The target is a nucleotidyltransferase family protein from Eubacteriales: MSEEMKELYRQIAKIGRQYGAAKVVLYGSRARGDNRQRSDIDLAIYGIDDRGRQAQLAQAIEDLPTLLDFDLVFVRADTDPKLLQNIEKDGVSLMSKYEEKRDK

The starting binder is an antibody Fv: VH: QVQLQQSGAELVKPGASVKLSCKASGYFLQVNRTQWVKQRPGQGLEWIGEIDNSKGRTNYNQKFKGKATLTVDTSSSTAYMQLSSLTSEDSAVYYCANVSFYDLYWGQGTTLTVSS VL: DVVMTQTPLSLPVSLGDQASISCRSSQSLSRLPEGAKFHWYLQKPGQSPKLLIYKRFLVTSGVPDRFSGSGSGTDFTLKISRVEAEDLGVYFCSQSHRRDTTFGGGTKLEIK

Structure prediction before any mutation:
């Protein structure tokens, strides 16, 4: 994983904390490690139900200094079960309020 | 060290179809997401659409639906655009473009001339 | 559809002048869902367009510090603090939203 990607993930975690997310999870090909160099960055964001805060967090992510695309999901009770299963299976936590080992 | 090499100029008759290619070369380039842009002489840029093979998605400017068809051959790192039912309005330079982390790379352009 | 309007269409300058190019969107880019991207391109004579400034104010590699971008909402500006000969060409703005891109009509920067 490149130094640019490591810094990008650190900034995503910071934004997650700034907007009060419970957890931000990288999933998809980048989390599995089978991604292409220019693959999208797939993020699942937990614990933000207010649409105003969702929009603010999404804009902060979109403002990050890369031309790679982000694909954001704000997880809710009615989120597609197949998607949730994939996130649970392959996901890598970028930040969590409940600290790593205590949350899992 | 990224290059997009587009196919050569085309001279075609109205009513025909043409298939333009955009081959990616260089150390890190893969054709996951390719954008296509039209530029008529003396005019601005017009976005045609994009193809994202990793997500199985194509997105077209509504104006080009039915006119343009985008495909990708990932084994050869080549994106293609087919233009159908050609008219004189299709005469233009066509560009492909790919993104990287910090930049957007453009091909050199393919000149298409539709002439009876 | 988001329409991008550039002014002026032609900007004649002397070398060393400050130049300012404006782009206005028909809708506020800060109100578009899922985020919108705003970019500036330069197309030199006989060349392909080249990305100059992305996400309103971030310069690409090799772009001199005399270039700056600013703006938000509906109004965006590209400034060149001291025009040099290699800056001549046509400048385009663009926005991208929901994987749909529109370009401004272009501003030709040329020597007077």
């Amino acid at each position: 994983m490149s130094e640019e990607m490591k810094e990008l993930y650190r900034q995503i975690a910071k934004i997650g904390r700034q907007y009060g997310a419970a957890k931000v999870v990288l999933y998809g090909s980048r989390a599995r490690g089978d991604n292409r160099q220019r693959s999208d960055i797939d993020l699942a964001i937990y614990g933000i139900d207010d649409r105003g805060r969702q929009a603010q967090l999404a804009q902060a992510i979109e403002d990050l200094p890369t031309l790679l695309d982000f694909d954001l999901v704000f997880v809710r009770a009615d989120t597609d079960p197949k998607l949730l299963q994939n996130i649970e299976k392959d996901g890598v936590s970028l930040m969590s309020k409940y600290e790593e080992k205590r949350d899992k | 060290q990224v290059q997009l090499q587009q196919s050569g100029a085309e001279l075609v008759k109205p009513g025909a179809s043409v298939k333009l290619s955009c081959k990616a070369s260089g150390y890190f380039l893969q054709v996951n997401r390719t954008q296509w842009v039209k530029q008529r002489p003396g005019q601005g840029l017009e976005w045609i659409g994009e193809i994202d093979n990793s997500k199985g998605r194509t997105n077209y400017n509504q104006k080009f639906k039915g006119k343009a068809t985008l495909t990708v051959d990932t084994s050869s790192s080549t994106a293609y655009m087919q233009l159908s039912s050609l008219t004189s309005e299709d005469s233009a330079v066509y560009y492909c473009a790919n993104v990287s982390f910090y930049d957007l790379y453009w091909g050199q352009g393919t000149t298409l001339t539709v002439s009876s | 559809d988001v329409v991008m309007t550039q002014t002026p269409l032609s900007l004649p300058v002397s070398l060393g002048d400050q130049a300012s190019i404006s782009c206005r969107s028909s809708q506020s880019l800060s109100r578009l869902p899922e985020g919108a991207k705003f970019h500036w391109y330069l197309q030199k004579p006989g060349q392909s367009p080249k990305l100059l400034i992305y996400k309103r104010f971030l310069v690409t590699s090799g772009v001199p510090d005399r270039f700056s971008g600013s703006g938000s909402g509906t109004d965006f500006t590209l400034k060149i603090s001291r025009v040099e000969a290699e800056d001549l060409g046509v400048y385009f703005c663009s926005q991208s939203h929901r994987r749909d891109t529109t370009f401004g009509g272009g501003t030709k920067l040329e020597i007077k």

The site mixes greasy and charged surface. Target helix residues E4, M5 and L8 lie beside an exposed loop running through P65, T66, L67 and L68, flanked by acidic D63, D40 and D69 and basic R36 and R38. Heavy and light chain residues carry the prefixes H: and L:, numbered sequentially along each chain, and unprefixed residues belong to the target. All structures and binding changes here are computed, and none is measured.

The first candidate is L:K37→F, in CDR-L1, and predicted binding gets much worse. The lysine forms a salt bridge with D69, which phenylalanine cannot do. The variant has no reliable pose, so that loss is only a plausible cause, and only in this background.

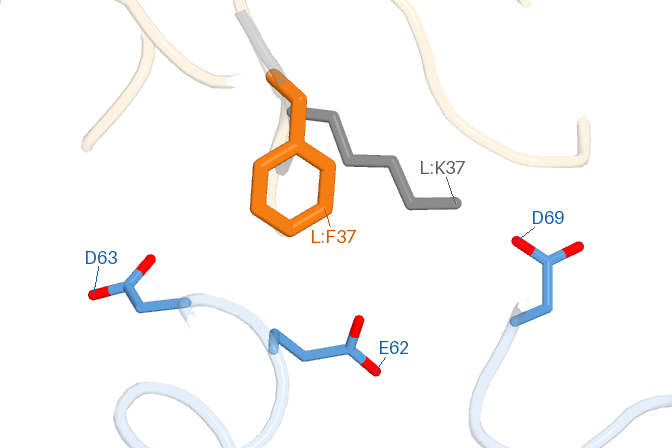
L:K37→F near E62, D63 and D69, with the old side chain gray, the new one orange and target residues blue. Throughout, dashed lines are the polar contacts of just the one model drawn; the text counts only contacts that most of the models share.

In the variant with H:R33→Y (CDR-H1) and H:L104→G (CDR-H3), the modelled bond with the target is far weaker than in the running best. The arginine pairs with D40 and D69, while the leucine just grazes L67. No convincing complex emerges. Removing a positive charge from that acidic pair is the likelier culprit, though the mutations are not separated.

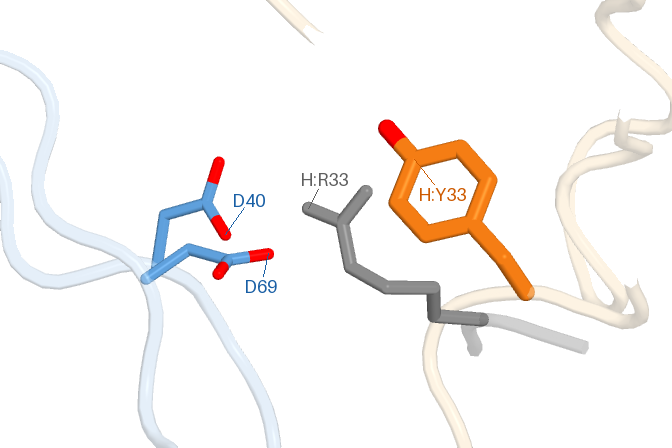
H:R33→Y with target D40 and D69.

L:G35→E, in CDR-L1, is expected to weaken binding. The glycine only brushes Q59 and E62. Glutamate rests against Q59 and hydrogen-bonds to it, and H:V99 picks up L67, but the new carboxylate sits close to D63. Repulsion probably outweighs the added contacts.

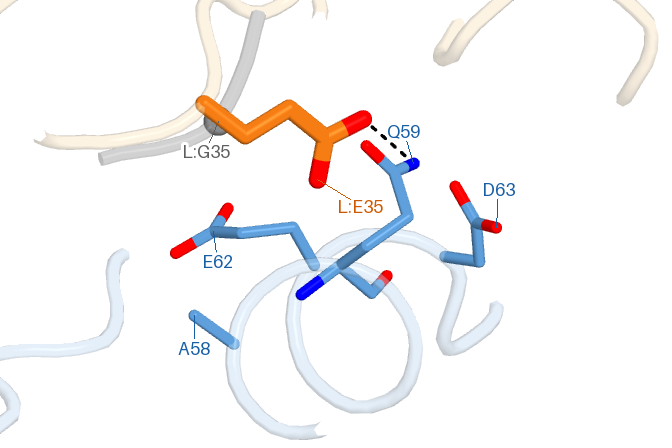
L:G35→E among A58, Q59, E62 and D63.

After H:F28→V (CDR-H1) and L:L58→E (CDR-L2), the binder shows a predicted loss in affinity relative to the running best. Neither residue at H:28 holds a steady contact, and glutamate lies against P65 as leucine did. Extra negative charge near an acidic surface may hurt, but so might a change in CDR-H1 shape.

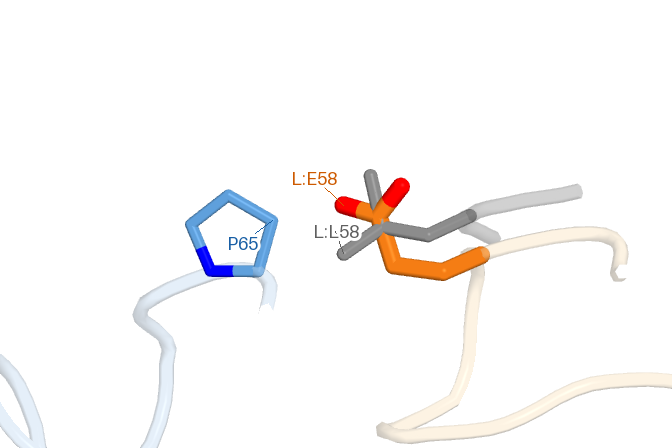
L:L58→E beside P65.

When it comes to H:S100→N, in CDR-H3, computed binding gets worse. Both serine and asparagine merely skim R38, L67 and L68, and neighbouring H:V99 gains contact with L67. The contacts do not explain the drop.

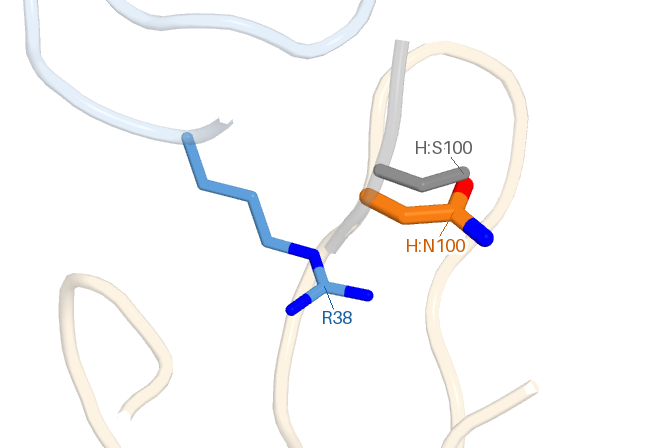
H:S100→N near R38.

With H:R57→K, H:V99→L, H:F101→G and L:Y54→G, the predicted bond is far weaker. H:R57 is peripheral and H:V99 bonds to R38 through its backbone, but the two aromatics cover a lot of surface. H:F101, in CDR-H3, nestles among E4, M5, L8, T66 and L68, and framework L:Y54 lies along P65 to L67. Glycines would strip away that packing, which may be why no dependable pose is found.

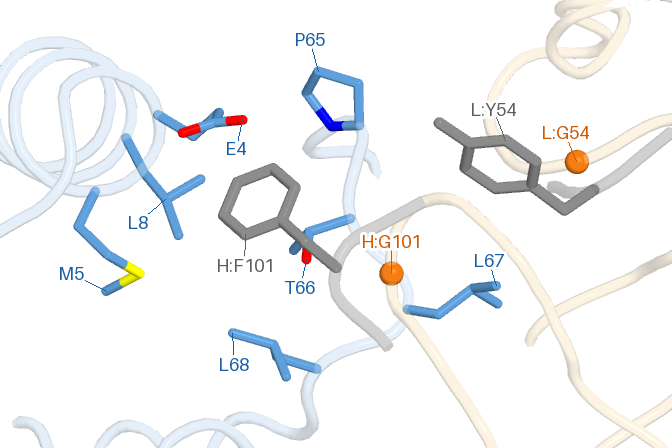
H:F101→G and L:Y54→G laid onto the earlier pose, with E4, M5, L8 and P65 to L68.

H:N32→R, in CDR-H1, is expected to weaken binding. The asparagine leans on R36, so arginine could bring both crowding and like charge. That remains a guess, since the variant's placement is uncertain.

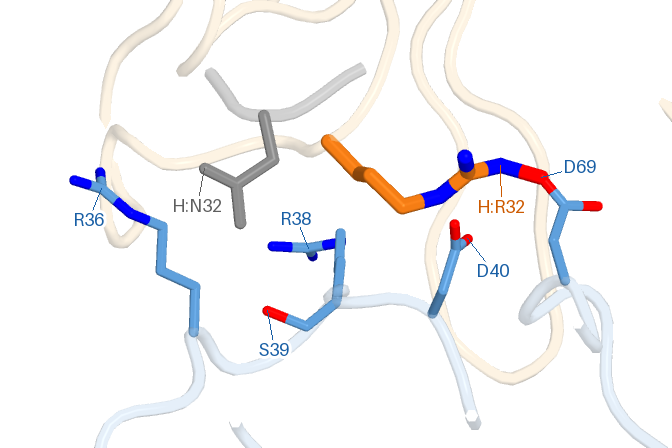
H:N32→R near R36, R38, S39, D40 and D69.

After H:F101→V, L:K37→F, L:R56→I and L:L58→Y, the binder shows a predicted gain in affinity over the running best, and the pose shifts. Valine still reaches E4, M5 and L8 and keeps the backbone hydrogen bonds to T66 and L67. L:F37 lies against D69, L:I56 gives up the D63 salt bridge, and L:Y58 keeps P65 while hydrogen-bonding to the D63 backbone.

Elsewhere, H:Y102 meets P65, and L:Y54 and L:R99 bond to the backbones of P65 and R38. H:R33 loses its bridge to D69, but H:D52 escapes the like charge of D40. The new fit may explain why L:K37→F, so costly alone, is tolerated here. No single mutation can take the credit, and all four carry forward.

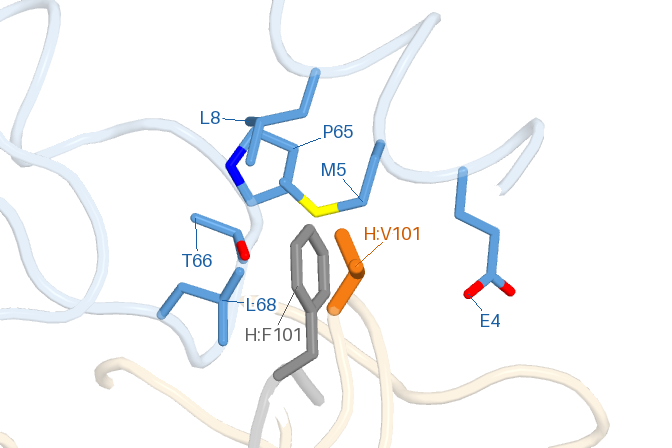
H:F101→V with E4, M5, L8, P65, T66 and L68.

As for H:D52→Q, H:R57→Q, H:S100→V and L:R98→S, predicted binding gets much worse. H:D52 has no steady contact and H:S100 only faint ones, while H:R57 rests on R38 and L:R98, in CDR-L3, lies against Q37 and bonds to it through the backbone. Support for that target loop may be lost, but without a trustworthy pose the cause stays open.

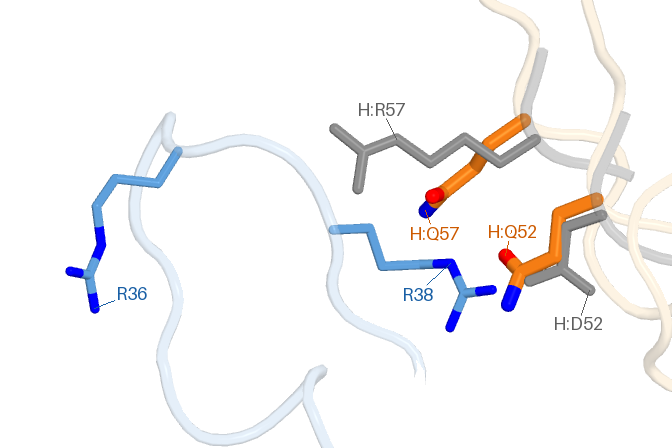
H:D52→Q and H:R57→Q laid onto the earlier pose, near R36 and R38.

In the H:D103→N and L:R98→K variant, the modelled bond is far weaker than in the running best, and docking becomes uncertain. Both mutations look conservative, and H:D103 hardly reaches L67. Lysine may not reproduce arginine's fit against Q37, or the aspartate may help shape CDR-H3.

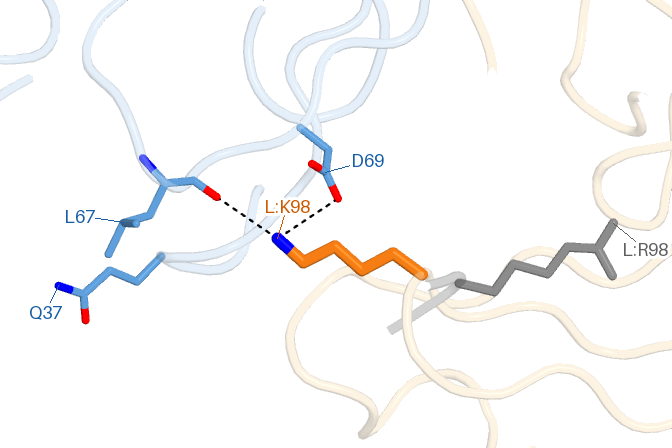
L:R98→K with Q37, L67 and D69.

Combining H:V101→P, H:D103→N, L:R98→H and L:R99→S is expected to weaken binding greatly, and yields no credible pose. This alters the CDR-H3 residue facing E4, M5 and L8, and again disturbs H:D103 and L:R98. It also removes the L:R99 salt bridges to D40 and D69. Any of these could contribute.

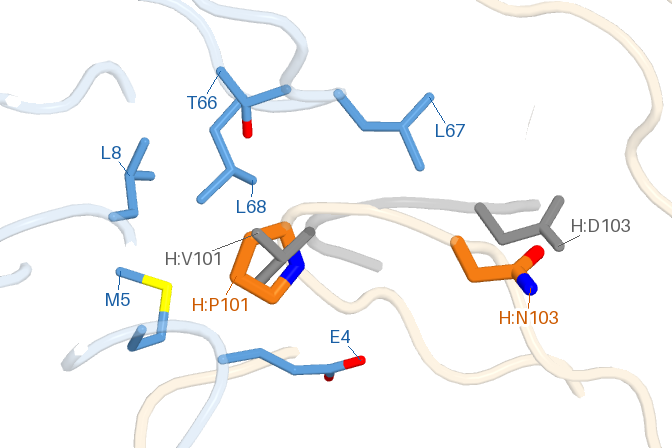
H:V101→P and H:D103→N near E4, M5, L8 and T66 to L68.

After L:K55→R and L:R99→G, the binder shows a large predicted loss in affinity and cannot be placed reliably. L:K55, in CDR-L2, hydrogen-bonds to the backbone of E62, L64 and T66, an arrangement that may suit a compact ammonium group better than a broad guanidinium. Glycine at L:99, meanwhile, offers nothing to D40 and D69.

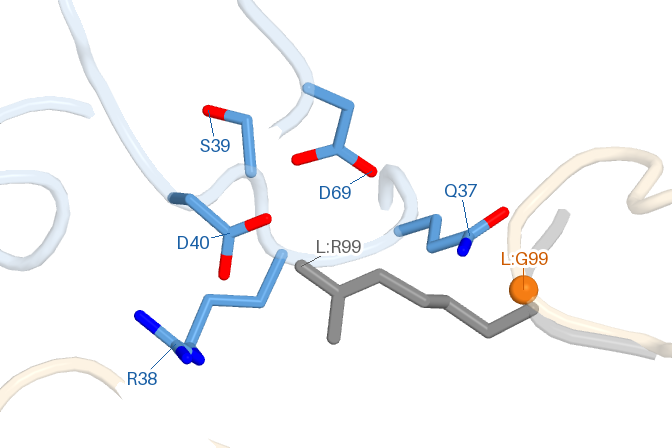
L:R99→G laid onto the earlier pose, with Q37 to D40 and D69.

Now, when it comes to H:R57→Y, in CDR-H2, predicted binding gets better. The arginine presses against R38, positive charge beside positive charge. Tyrosine keeps the contact, and L:H39 gains one with L67. A neutral ring can lie against arginine without repulsion, which probably explains the gain. This becomes the running best.

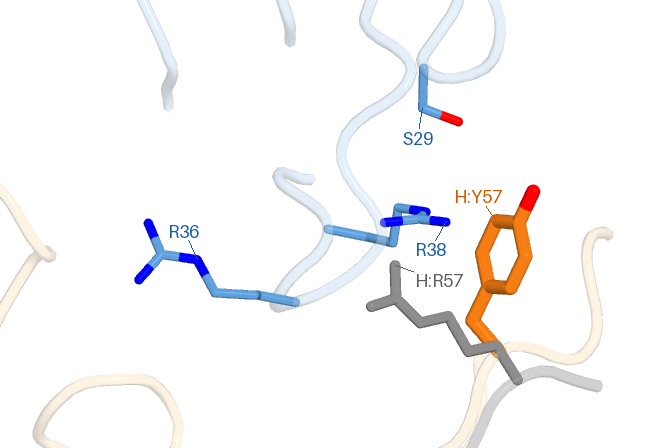
H:R57→Y with S29, R36 and R38.

With H:V31→S, H:V99→M, H:V101→H and L:Y58→Q, the computed bond is far weaker than in the running best. H:V31 and H:V101 both touch M5, H:V99 grazes L67 and L68, and L:Y58 meets P65 and the D63 backbone. No firm pose results. Putting polar groups against greasy M5 and L8 is one plausible reason.

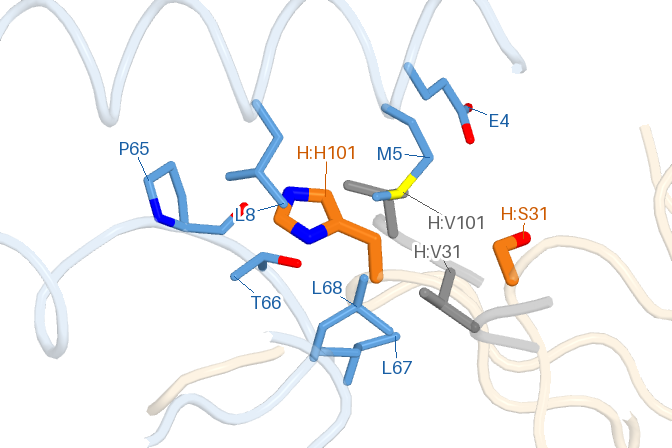
H:V101→H and H:V31→S laid onto the earlier pose, near E4, M5, L8 and P65 to L68.

H:V101→P with L:E34→K is expected to improve binding. Proline sits against E4, M5 and L68 and preserves the backbone bonds to T66 and L67. H:Y102 gains E7 and a hydrogen bond to the L8 backbone, and H:Y27 reaches S2, although L:K55 lets go of T66.

L:34, in CDR-L1, makes no steady contact either way. Proline may stiffen CDR-H3, and lysine may suit the acidic surface at longer range, but their shares are unknown. The earlier loss with this proline thus probably came from its companions or background. Both mutations carry forward.

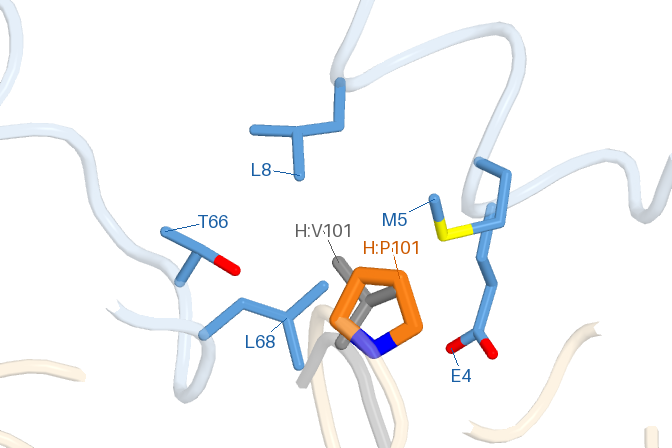
H:V101→P with E4, M5, L8, T66 and L68.

After H:T58→I and H:S100→A, the binder shows a large predicted loss in affinity relative to the running best. H:58 stays off the target and H:100 barely reaches it, yet the pose moves. The H:R33 bridge to D40, the H:Y57 contact with R38 and the H:Y27 contact with S2 disappear, despite new bonds such as H:K55 to D40. An indirect effect on loop shape seems likely.

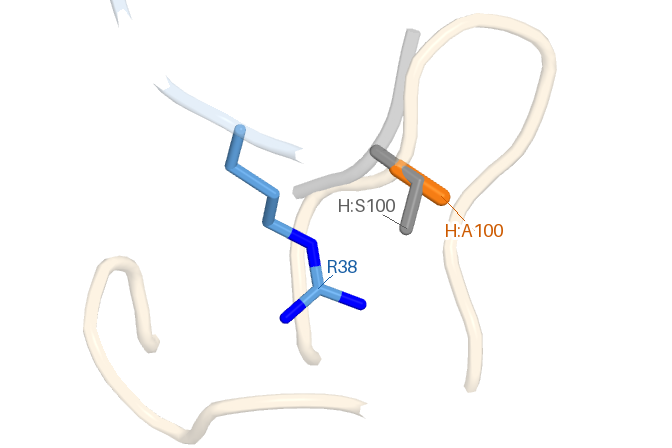
H:S100→A near R38, with the old binder laid onto the new pose.

For H:Y57→F, H:P101→F, H:Y102→L and L:R99→N, predicted binding gets much worse, again with a shifted pose. H:F57 moves from R38 to Q37, and H:F101 regains its original contacts. Leucine at H:102 keeps only E4, giving up E7, L8, P65 and T66, and L:N99 loses the D40 and D69 bridges. Those last two mutations are the likeliest causes.

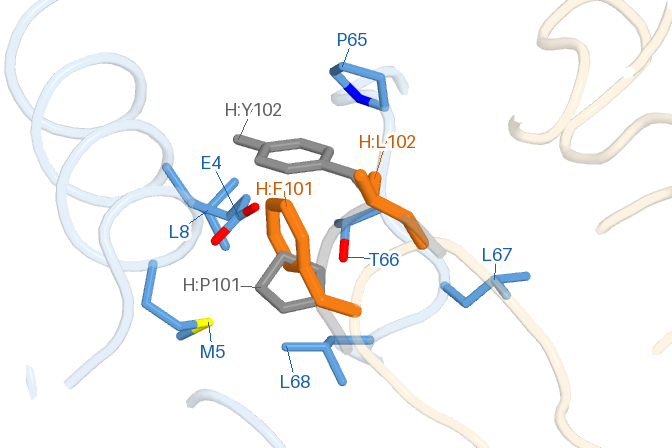
H:P101→F and H:Y102→L with E4, M5, L8 and P65 to L68.

In the L:Y58→T variant, the modelled bond is about as strong as in the running best. Tyrosine rests on P65 and threonine scarcely reaches it, so a large ring seems dispensable here by this stage. The tyrosine stays.

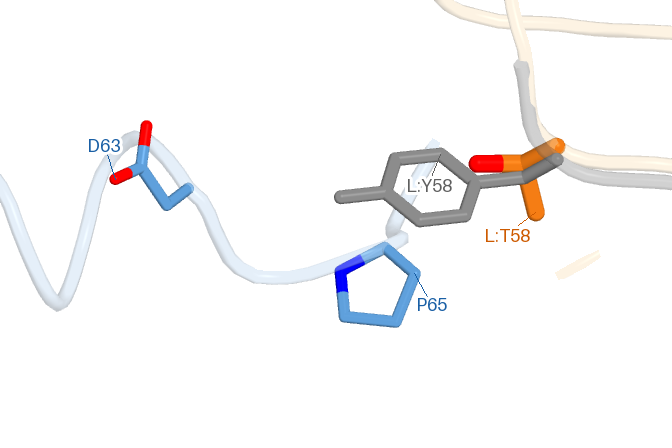
L:Y58→T near D63 and P65.

The best design carries H:R57→Y, H:F101→P, L:E34→K, L:K37→F, L:R56→I and L:L58→Y. It is predicted to bind far better than the start, with a confidently modelled interface: VH: QVQLQQSGAELVKPGASVKLSCKASGYFLQVNRTQWVKQRPGQGLEWIGEIDNSKGYTNYNQKFKGKATLTVDTSSSTAYMQLSSLTSEDSAVYYCANVSPYDLYWGQGTTLTVSS VL: DVVMTQTPLSLPVSLGDQASISCRSSQSLSRLPKGAFFHWYLQKPGQSPKLLIYKIFYVTSGVPDRFSGSGSGTDFTLKISRVEAEDLGVYFCSQSHRRDTTFGGGTKLEIK

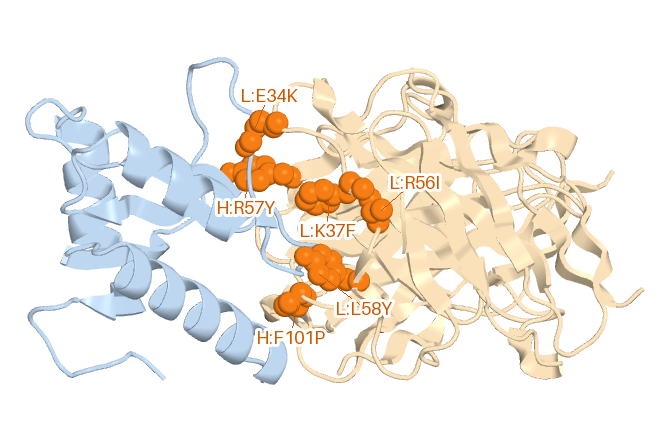
The final complex, with the target pale blue, the binder pale orange and side chains that differ from the start as orange spheres.

Overall, the predictions favor a nonpolar residue at H:101 that fits against E4 and M5 while its backbone bonds to T66 and L67, with proline in the best design. They favor tyrosines at H:102 and L:54 to cover P65 and T66, with H:L104, L:H39 and L:L51 around L67. Positive charge belongs at H:R33 and L:R99, facing D40 and D69, and at L:K55, facing the backbone of E62 and L64. Against R38, a neutral ring at H:57 does better than arginine.

The predictions disfavor acidic residues near D63, arginine at H:32 beside R36, and glycines in place of the central aromatics. H:S100 is best left alone despite its faint contacts, and L:R98 and H:D103 deserve caution, though they were changed only in combinations. A mutation's effect can depend on its companions, as L:K37→F shows.